Editing an antibody Fv against Yarrowia YALI0D11125p

The starting design was an antibody Fv that sat against a helix and the C-terminal loop of the Yarrowia protein YALI0D11125p. Nothing was assayed: all structures and effects on binding were computed.

Target sequence: MSFPTTPRINSGLLGDFYGKTVRIIGKVESQDGEIVNLDANGPVKVKSDGSDYVVGHFYEVVGKVEGSDQIVGLTATDFGENINPEQVKKLVGYCQKFPSVFGEA

Starting design: VH: EVKLEESGGGLVQPGRSMKLSCVASGFSLDDALINWVRQSPEKGLEWIAQIVIFDDELETYYSDSVKGRFTISRDDSKSSVYLQMKNLRSEDMGIYYCTWFTESSINWGQGTSVTVSS VL: DVVMTQTPLSLPVSLGDQASISCRSSQSPLNNLLFTYVHWYLQKPGQSPKLLIHRTSNLDSGVPDRFSGSGSGTDFTLKISRVEAEDLGVYFCSQPGVHSMTFGGGTKLELK

In silico complex, binder last:
């Protein structure tokens, strides 16, 4: 049995995953109503249910890709402020380059 | 078929230097993340060093136990990865493997033995 | 620093027995994004380690289906449904990191 695939991606990979459910780790830069602006090695807009995100915190958002810069958020986990964004960028890149080692199941 | 072959091991006195080689066939080094791992009876398998090209940048990483003494490097024209070991100690004794991760596989070489003895 | 602990250190079996080997990671913090998976290797006498299972539960090519892997978080298990003679040797779990690897201490599967 294999688990459902929710690959970790960033802003630059959104176009490759249209219509798919993905996992994005990014820092909240602002929230304007239902639109949350994340920095995940580039801009990502999260359409949320209106839940409040904490500006300056990193979140892992599970969501469905609906555009070149937008996902519809399904769930989100607050990772706080103590996340190294270079490490997140490498994790995403290694999942793409070496899926046998780092890829999502 | 992709293969890795290590060489350069042998007997060395404490405080001296030794260079190990790992020759790859059947793939490009640009497509791989390559590690050195050593095995000893006392410590088991121990990761030593890593080399990878990521986003066109060469990156290297070392365990704390060897940082400052060991250098990992590569020569693409020879499809080879090297481990330069300086100031060898008795705790460096073991079988040294190169391992490499590619898009679709995880592979190990056959190993080369390093004995540190006076 | 992550430490991988395997139990048991030695697992005596008869051929045809089931076998179960445990691997536990010392830490799985949220802020360390790397290690929701382990790999399993078998090292037969006089040989290098060979991959059996990657990313916790995926059998490597050519590995018999009597092998299985499971687990999540910090706790991982390798099982053999019916031990055969070619399965004897030392089993290692490993947790890869972006810039490092960590290995368990090994479990020797041996005849009683």
């Amino acid at each position: 049995m294999s688990f459902p695939t929710t690959p970790r991606i960033n802003s630059g990979l959104l176009g490759d995953f249209y219509g798919k459910t993905v996992r994005i780790i990014g820092k909240v830069e602002s929230q304007d109503g239902e639109i949350v602006n994340l920095d995940a090695n580039g801009p990502v807009k999260v359409k949320s249910d209106g839940s409040d995100y904490v500006v300056g915190h990193f979140y892992e958002v599970v969501g469905k890709v609906e555009g070149s810069d937008q996902i519809v958020g399904l769930t989100a986990t607050d990772f706080g402020e103590n996340i190294n964004p270079e490490q997140v960028k490498k994790l995403v890149g290694y999942c793409q380059k070496f899926p046998s080692v780092f890829g999502e199941a | 078929e992709v293969k890795l072959e290590e060489s350069g091991g042998g007997l060395v006195q404490p405080g001296r230097s030794m260079k190990l080689s790992c020759v790859a066939s059947g793939f490009s080094l640009d497509d791989a993340l390559i590690n050195w791992v050593r095995q000893s009876p006392e410590k088991g398998l121990e990761w030593i060093a890593q080399i990878v090209i990521f986003d066109d940048e060469l990156e290297t990483y070392y365990s704390d136990s060897v940082k400052g003494r060991f250098t990992i490097s590569r020569d693409d024209s020879k499809s080879s990865v090297y481990l330069q070991m300086k100031n060898l100690r008795s705790e460096d004794m073991g079988i040294y493997y190169c391992t490499w991760f590619t898009e679709s596989s995880i592979n190990w070489g056959q190993g080369t033995s390093v004995t540190v003895s006076s | 620093d992550v430490v991988m602990t395997q139990t048991p250190l030695s697992l005596p079996v008869s051929l045809g027995d089931q076998a179960s080997i445990s691997c536990r990671s010392s830490q799985s913090p949220l802020n360390n994004l790397l290690f929701t998976y382990v790999h399993w290797y078998l090292q037969k006498p006089g040989q290098s380690p060979k991959l059996l299972i990657h990313r916790t539960s995926n059998l490597d090519s050519g590995v018999p289906d009597r092998f299985s892997g499971s687990g999540s978080g910090t706790d991982f298990t390798l099982k053999i449904s019916r031990v055969e003679a070619e399965d004897l040797g030392v089993y290692f779990c490993s947790q890869p990191g972006v810039h490092s690897m960590t290995f368990g201490g090994g479990t020797k599967l041996e005849l009683k």

Binder residues carry H: for the heavy chain or L: for the light, and target residues have no prefix. Numbering is sequential along each chain, not by an antibody scheme.

H:Leu33, H:Val52, H:Phe54, L:Leu34 and L:Val98 covered a hydrophobic patch around Leu91, Tyr94 and Phe98, while H:Glu59 formed a salt bridge with Lys90. CDR-H3 and L:Arg55 met the target loop around Ser100 and Val101. This design was the first running best.

1. The predicted affinity with H:p.Asp31Phe and L:p.Arg55Lys was compromised relative to the running best. In CDR-L2, arginine had hydrogen-bonded to the backbones of Pro99 and Ser100 and lain against Ser100, Val101 and Gly103. The shorter lysine kept only the Pro99 bond and Ser100 contact, and hydrogen bonds from H:Asp30 and L:His54 also disappeared. Either residue at H:31 merely grazed Phe98, so losing arginine seemed the likelier cause, though it was not isolated.

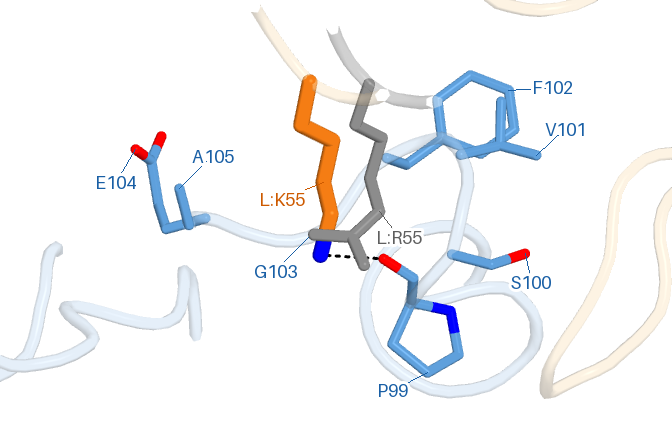
L:p.Arg55Lys beside target residues Pro99 to Ala105, with the old side chain gray, the new one orange and the target's residues blue. In every panel, a dashed line is a polar contact in that particular model; a bond that most other predictions lack is treated as absent in the text.

2. Given H:p.Leu33Phe and L:p.Arg55Lys, the candidate was expected to fall short of the running best in binding. In CDR-H1, phenylalanine retained leucine's contacts with Tyr94, Phe98 and Phe102. Lysine held only the Pro99 backbone, and L:His54 again lost its bond to Ser100. The repetition suggested that arginine's broad guanidinium group, with its several hydrogen-bond donors, suited this stretch of target backbone.

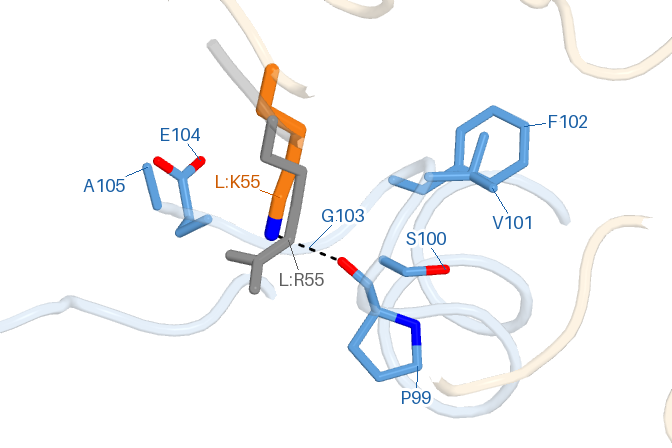
L:p.Arg55Lys with the target loop around Pro99, Ser100 and Val101.

3. Against the running best, L:p.Leu33Asn with L:p.Val98Ala was predicted to bind about equally. Asparagine in CDR-L1 gave up leucine's contact with Phe79, but L:Leu34 took it over. Alanine in CDR-L3 exchanged packing against Leu91 and Tyr94 for a Lys90 contact and a hydrogen bond from its backbone to Tyr94. Gains may have offset losses, and neither edit was kept.

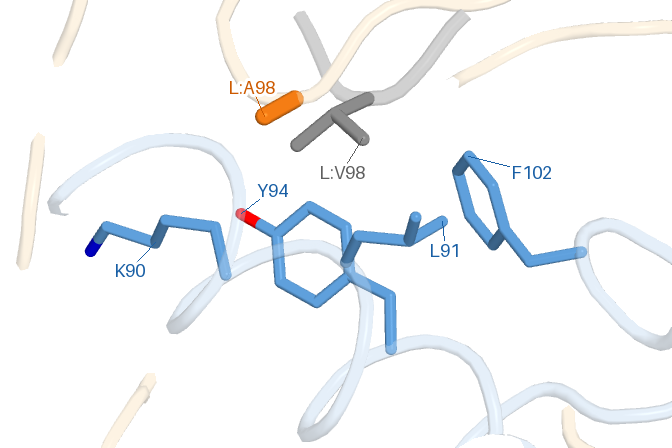
L:p.Val98Ala among target residues Lys90, Leu91, Tyr94 and Phe102.

4. For H:p.Phe101Lys with L:p.Leu33Ile, the modelled affinity was lower than that of the running best. Lysine in CDR-H3 still touched Val101, and isoleucine still touched Phe79, so the contacts did not explain the decline. One possible cost was replacing an aromatic ring with a charge beside a nonpolar valine.

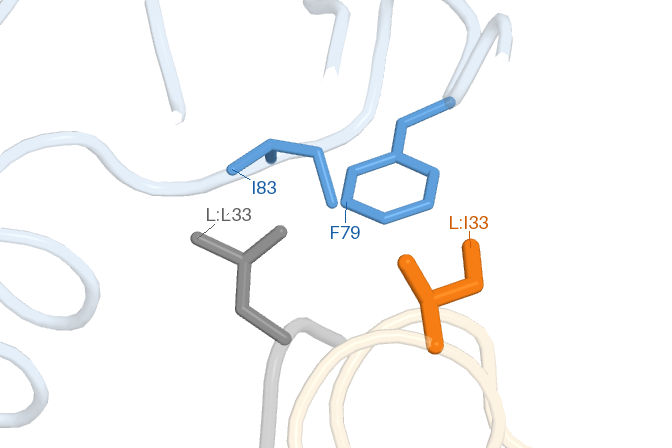
L:p.Leu33Ile near target Phe79 and Ile83, with the old binder superposed on the new pose.

5. Given L:p.Leu33Ile alone, the candidate was expected to roughly equal the running best. Isoleucine kept the Phe79 contact, reached Ile25 and bonded through its backbone to Arg8, but was not adopted. Its neutrality here pointed to H:p.Phe101Lys as the liability in the previous candidate.

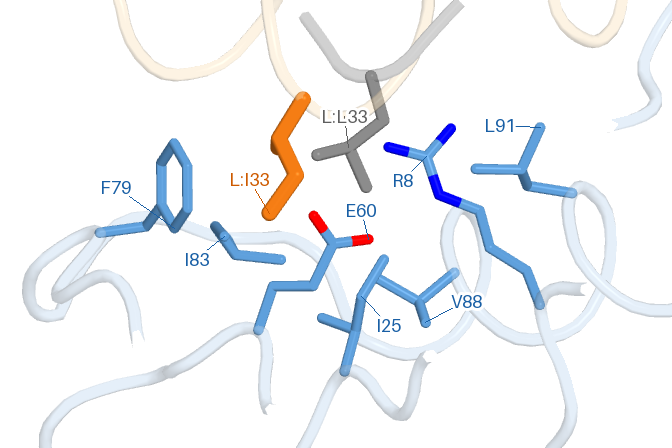
L:p.Leu33Ile with target residues including Arg8, Ile25, Phe79 and Ile83.

6. Compared with the running best, H:p.Phe54Trp with L:p.Asn31Gln was computed to be about equivalent. In CDR-H2, tryptophan covered Lys90, Gly93 and Tyr94 as phenylalanine had, and extended to Lys97, so the helix appeared to accept a larger ring. Glutamine lost asparagine's faint contacts with Phe79, Asn82 and Ile83, while L:Leu30 reached Phe79. Neither edit was retained.

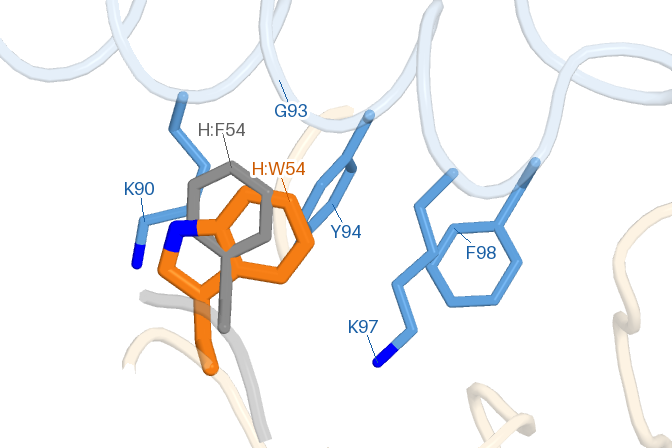
H:p.Phe54Trp beside target Lys90, Gly93, Tyr94 and Lys97.

7. The predicted affinity with L:p.Gly97Ala was essentially unaltered. Both glycine and alanine in CDR-L3 only brushed Phe102, so the added methyl group apparently found little to bury. The running best stood.

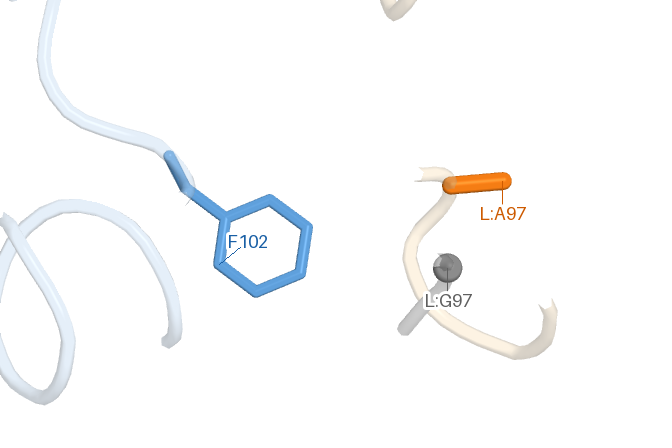
L:p.Gly97Ala near target Phe102.

8. Given H:p.Ser105Leu, binding was expected to be about level with the running best. This CDR-H3 position lost the hydrogen bond from its backbone to Ser100, and leucine only skimmed Ser100 and Val101. The bond therefore seemed dispensable, although the serine was kept.

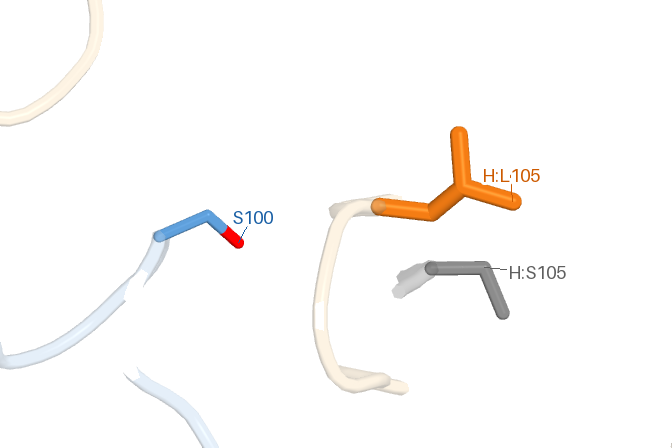
H:p.Ser105Leu near target Ser100.

9. Set against the running best, H:p.Phe54Gln with H:p.Thr102Met was predicted to bind worse. Glutamine bonded to the Lys90 backbone and still met Tyr94, but lacked the ring's packing against Lys90 and Gly93. Methionine in CDR-H3, like threonine, hardly reached the target. A hydrogen bond may have been poor compensation for an aromatic surface, though the edits were not separated.

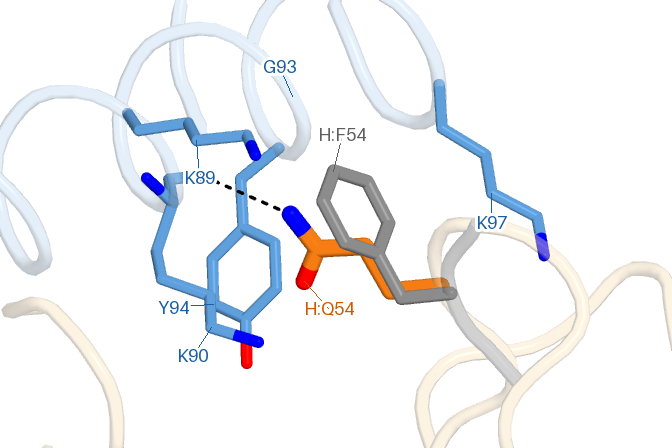
H:p.Phe54Gln beside target Lys89, Lys90, Gly93, Tyr94 and Lys97.

10. The computed affinity with H:p.Phe54Pro and L:p.Leu34Asn was compromised, leaving the running best unchanged. Of phenylalanine's partners, proline kept only Tyr94. Asparagine in CDR-L1 lost leucine's contact with Leu91, while its backbone bonded to Arg8. Both edits removed nonpolar cover from the helix, and either could have been responsible.

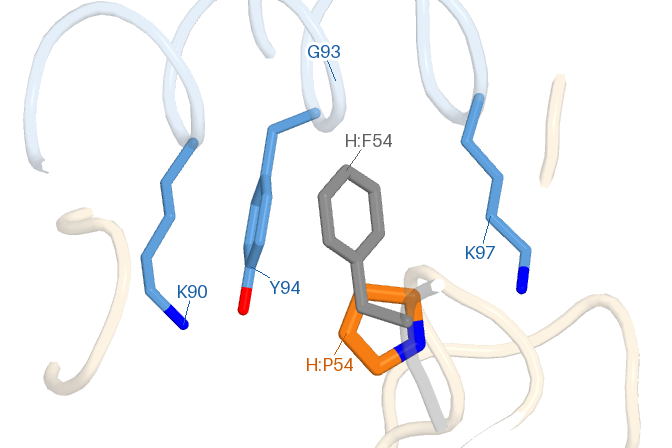
H:p.Phe54Pro beside target Lys90, Gly93, Tyr94 and Lys97.

11. Given L:p.His99Asp, the candidate was expected to surpass the running best in binding. Histidine in CDR-L3 had scarcely met Lys90 and Tyr94, and aspartate only grazed Gln87, so direct contacts explained little. Elsewhere, H:Asp55 gained a salt bridge with Lys89. A negative charge may have suited this lysine-rich helix. The edit was carried forward.

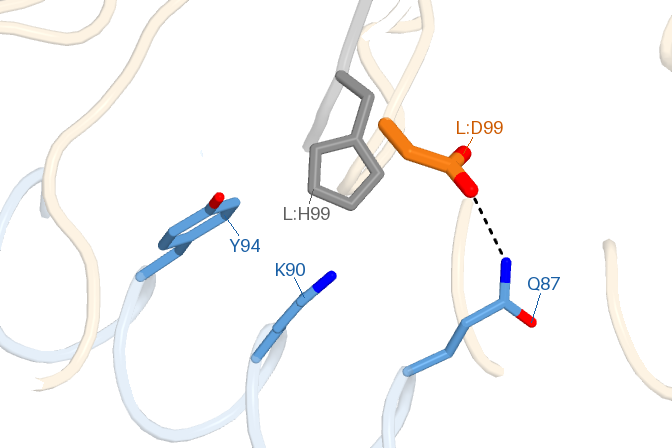
L:p.His99Asp near target Gln87, Lys90 and Tyr94.

12. Against the new running best, L:p.Leu30Gln was predicted to bind better. Leucine in CDR-L1 had only brushed Ile83 and Gln87, whereas glutamine rested against Asn82 and Ile83. L:Leu34 also gained Phe79, and L:Tyr37 met Glu104 and bonded to the Ala105 backbone. A long, neutral amide plausibly fitted this partly polar target loop. This edit was also kept.

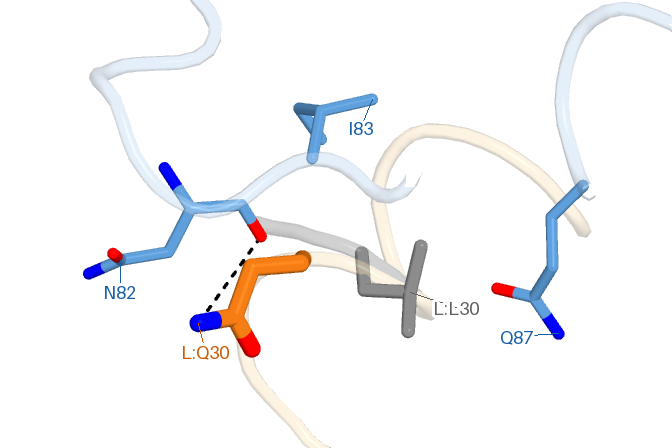
L:p.Leu30Gln beside target Asn82, Ile83 and Gln87.

13. The modelled affinity with H:p.Phe54Tyr and L:p.Leu33Tyr was improved over the running best. H:Tyr54 retained Lys90 and Tyr94 but dropped a contact that phenylalanine had by then made with Lys89. L:Tyr33 preserved leucine's Phe79 contact and backbone bond to Arg8, and added Ile83. Elsewhere, the heavy chain gained contacts with Phe3, Ser100 and Phe102, while the Lys89 salt bridge and light-chain contacts with Asn82 and Leu91 were lost. Wider nonpolar coverage by L:Tyr33 may have helped, but neither edit could be credited alone. Both were carried forward.

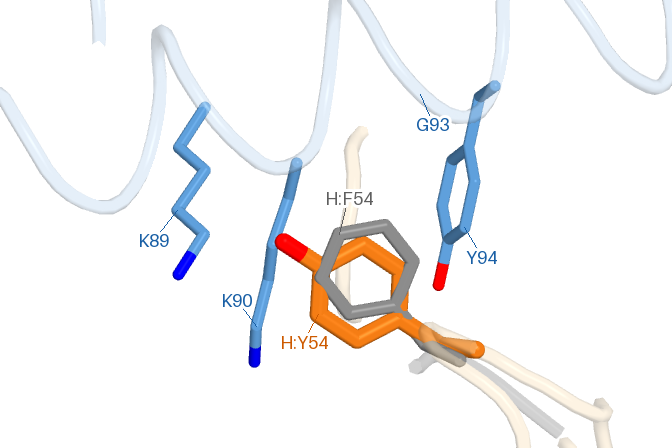
H:p.Phe54Tyr beside target Lys89, Lys90, Gly93 and Tyr94.

14. Given L:p.Ser57Ala, the candidate was expected to bind about as well as the running best. Both residues at this CDR-L2 position lay at the margin of Ala105, suggesting that the hydroxyl contributed little. L:Arg55 gained a Phe102 contact, but the edit was not kept.

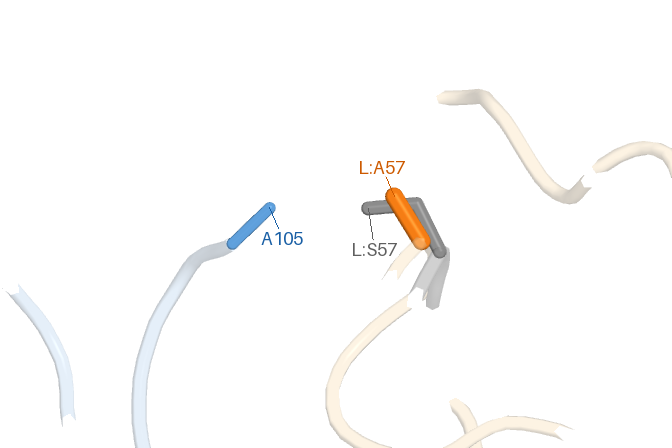
L:p.Ser57Ala near target Ala105.

15. Relative to the running best, L:p.Phe35Tyr was predicted to bind worse. Phenylalanine in CDR-L1 had nestled against Gln87 and Leu91, and tyrosine replaced that packing with a hydrogen bond to Gln87. L:Pro29 also lost Asn82, and L:Leu34 lost Phe79 and Ile83. Accommodating the hydroxyl probably shifted CDR-L1, and the edit was discarded.

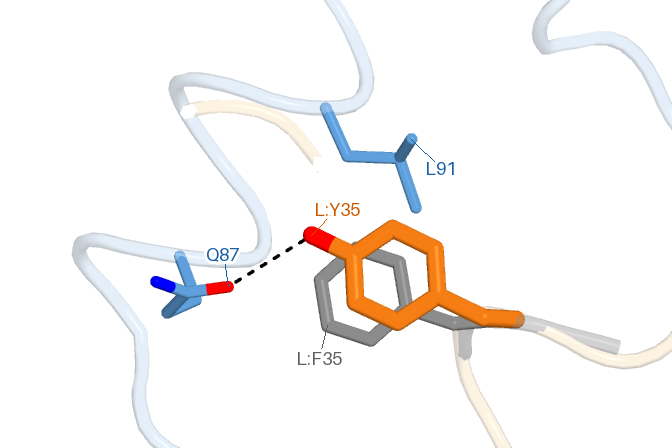
L:p.Phe35Tyr beside target Gln87 and Leu91.

The overall best was candidate 13, which combined H:p.Phe54Tyr, L:p.Leu30Gln, L:p.Leu33Tyr and L:p.His99Asp. It was predicted to bind far better than the starting design, and its interface was modelled with confidence.

Final design: VH: EVKLEESGGGLVQPGRSMKLSCVASGFSLDDALINWVRQSPEKGLEWIAQIVIYDDELETYYSDSVKGRFTISRDDSKSSVYLQMKNLRSEDMGIYYCTWFTESSINWGQGTSVTVSS VL: DVVMTQTPLSLPVSLGDQASISCRSSQSPQNNYLFTYVHWYLQKPGQSPKLLIHRTSNLDSGVPDRFSGSGSGTDFTLKISRVEAEDLGVYFCSQPGVDSMTFGGGTKLELK

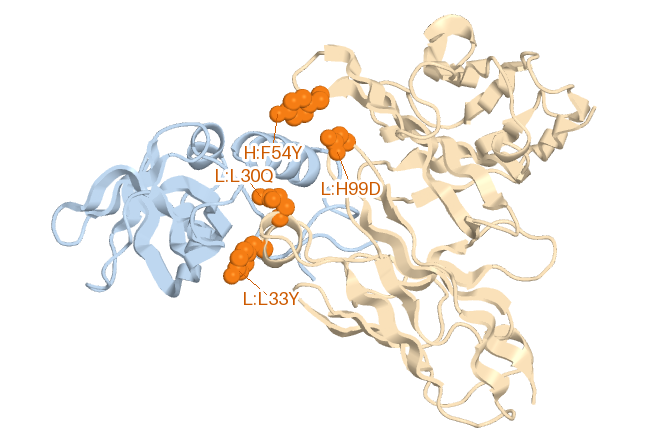
The whole final complex, with the target pale blue, the binder pale orange and the side chains that differ from the start as orange spheres.

The predictions favored a binder that engaged three regions of the target. At the C-terminal loop, they favored arginine at L:55, which in the final model bonded to the backbones of Ser2, Pro99, Ser100 and Glu104, and phenylalanine at H:101 against Val101 and Phe102. Along the helix, they favored an aromatic ring at H:54 over Lys90 and Tyr94, phenylalanine at L:35 against Gln87 and Leu91, and aspartate at L:99. Between Phe79 and Asn84, they favored glutamine at L:30, which finally bonded to the Asn84 backbone. The tolerant L:33 position fared best as tyrosine, in combination with H:Tyr54.

The predictions argued against tyrosine at L:35 and, on the weaker evidence of paired edits, against lysine at L:55 or H:101, glutamine or proline at H:54, and possibly asparagine at L:34. They generally favored preserving nonpolar packing over trading it for a new hydrogen bond.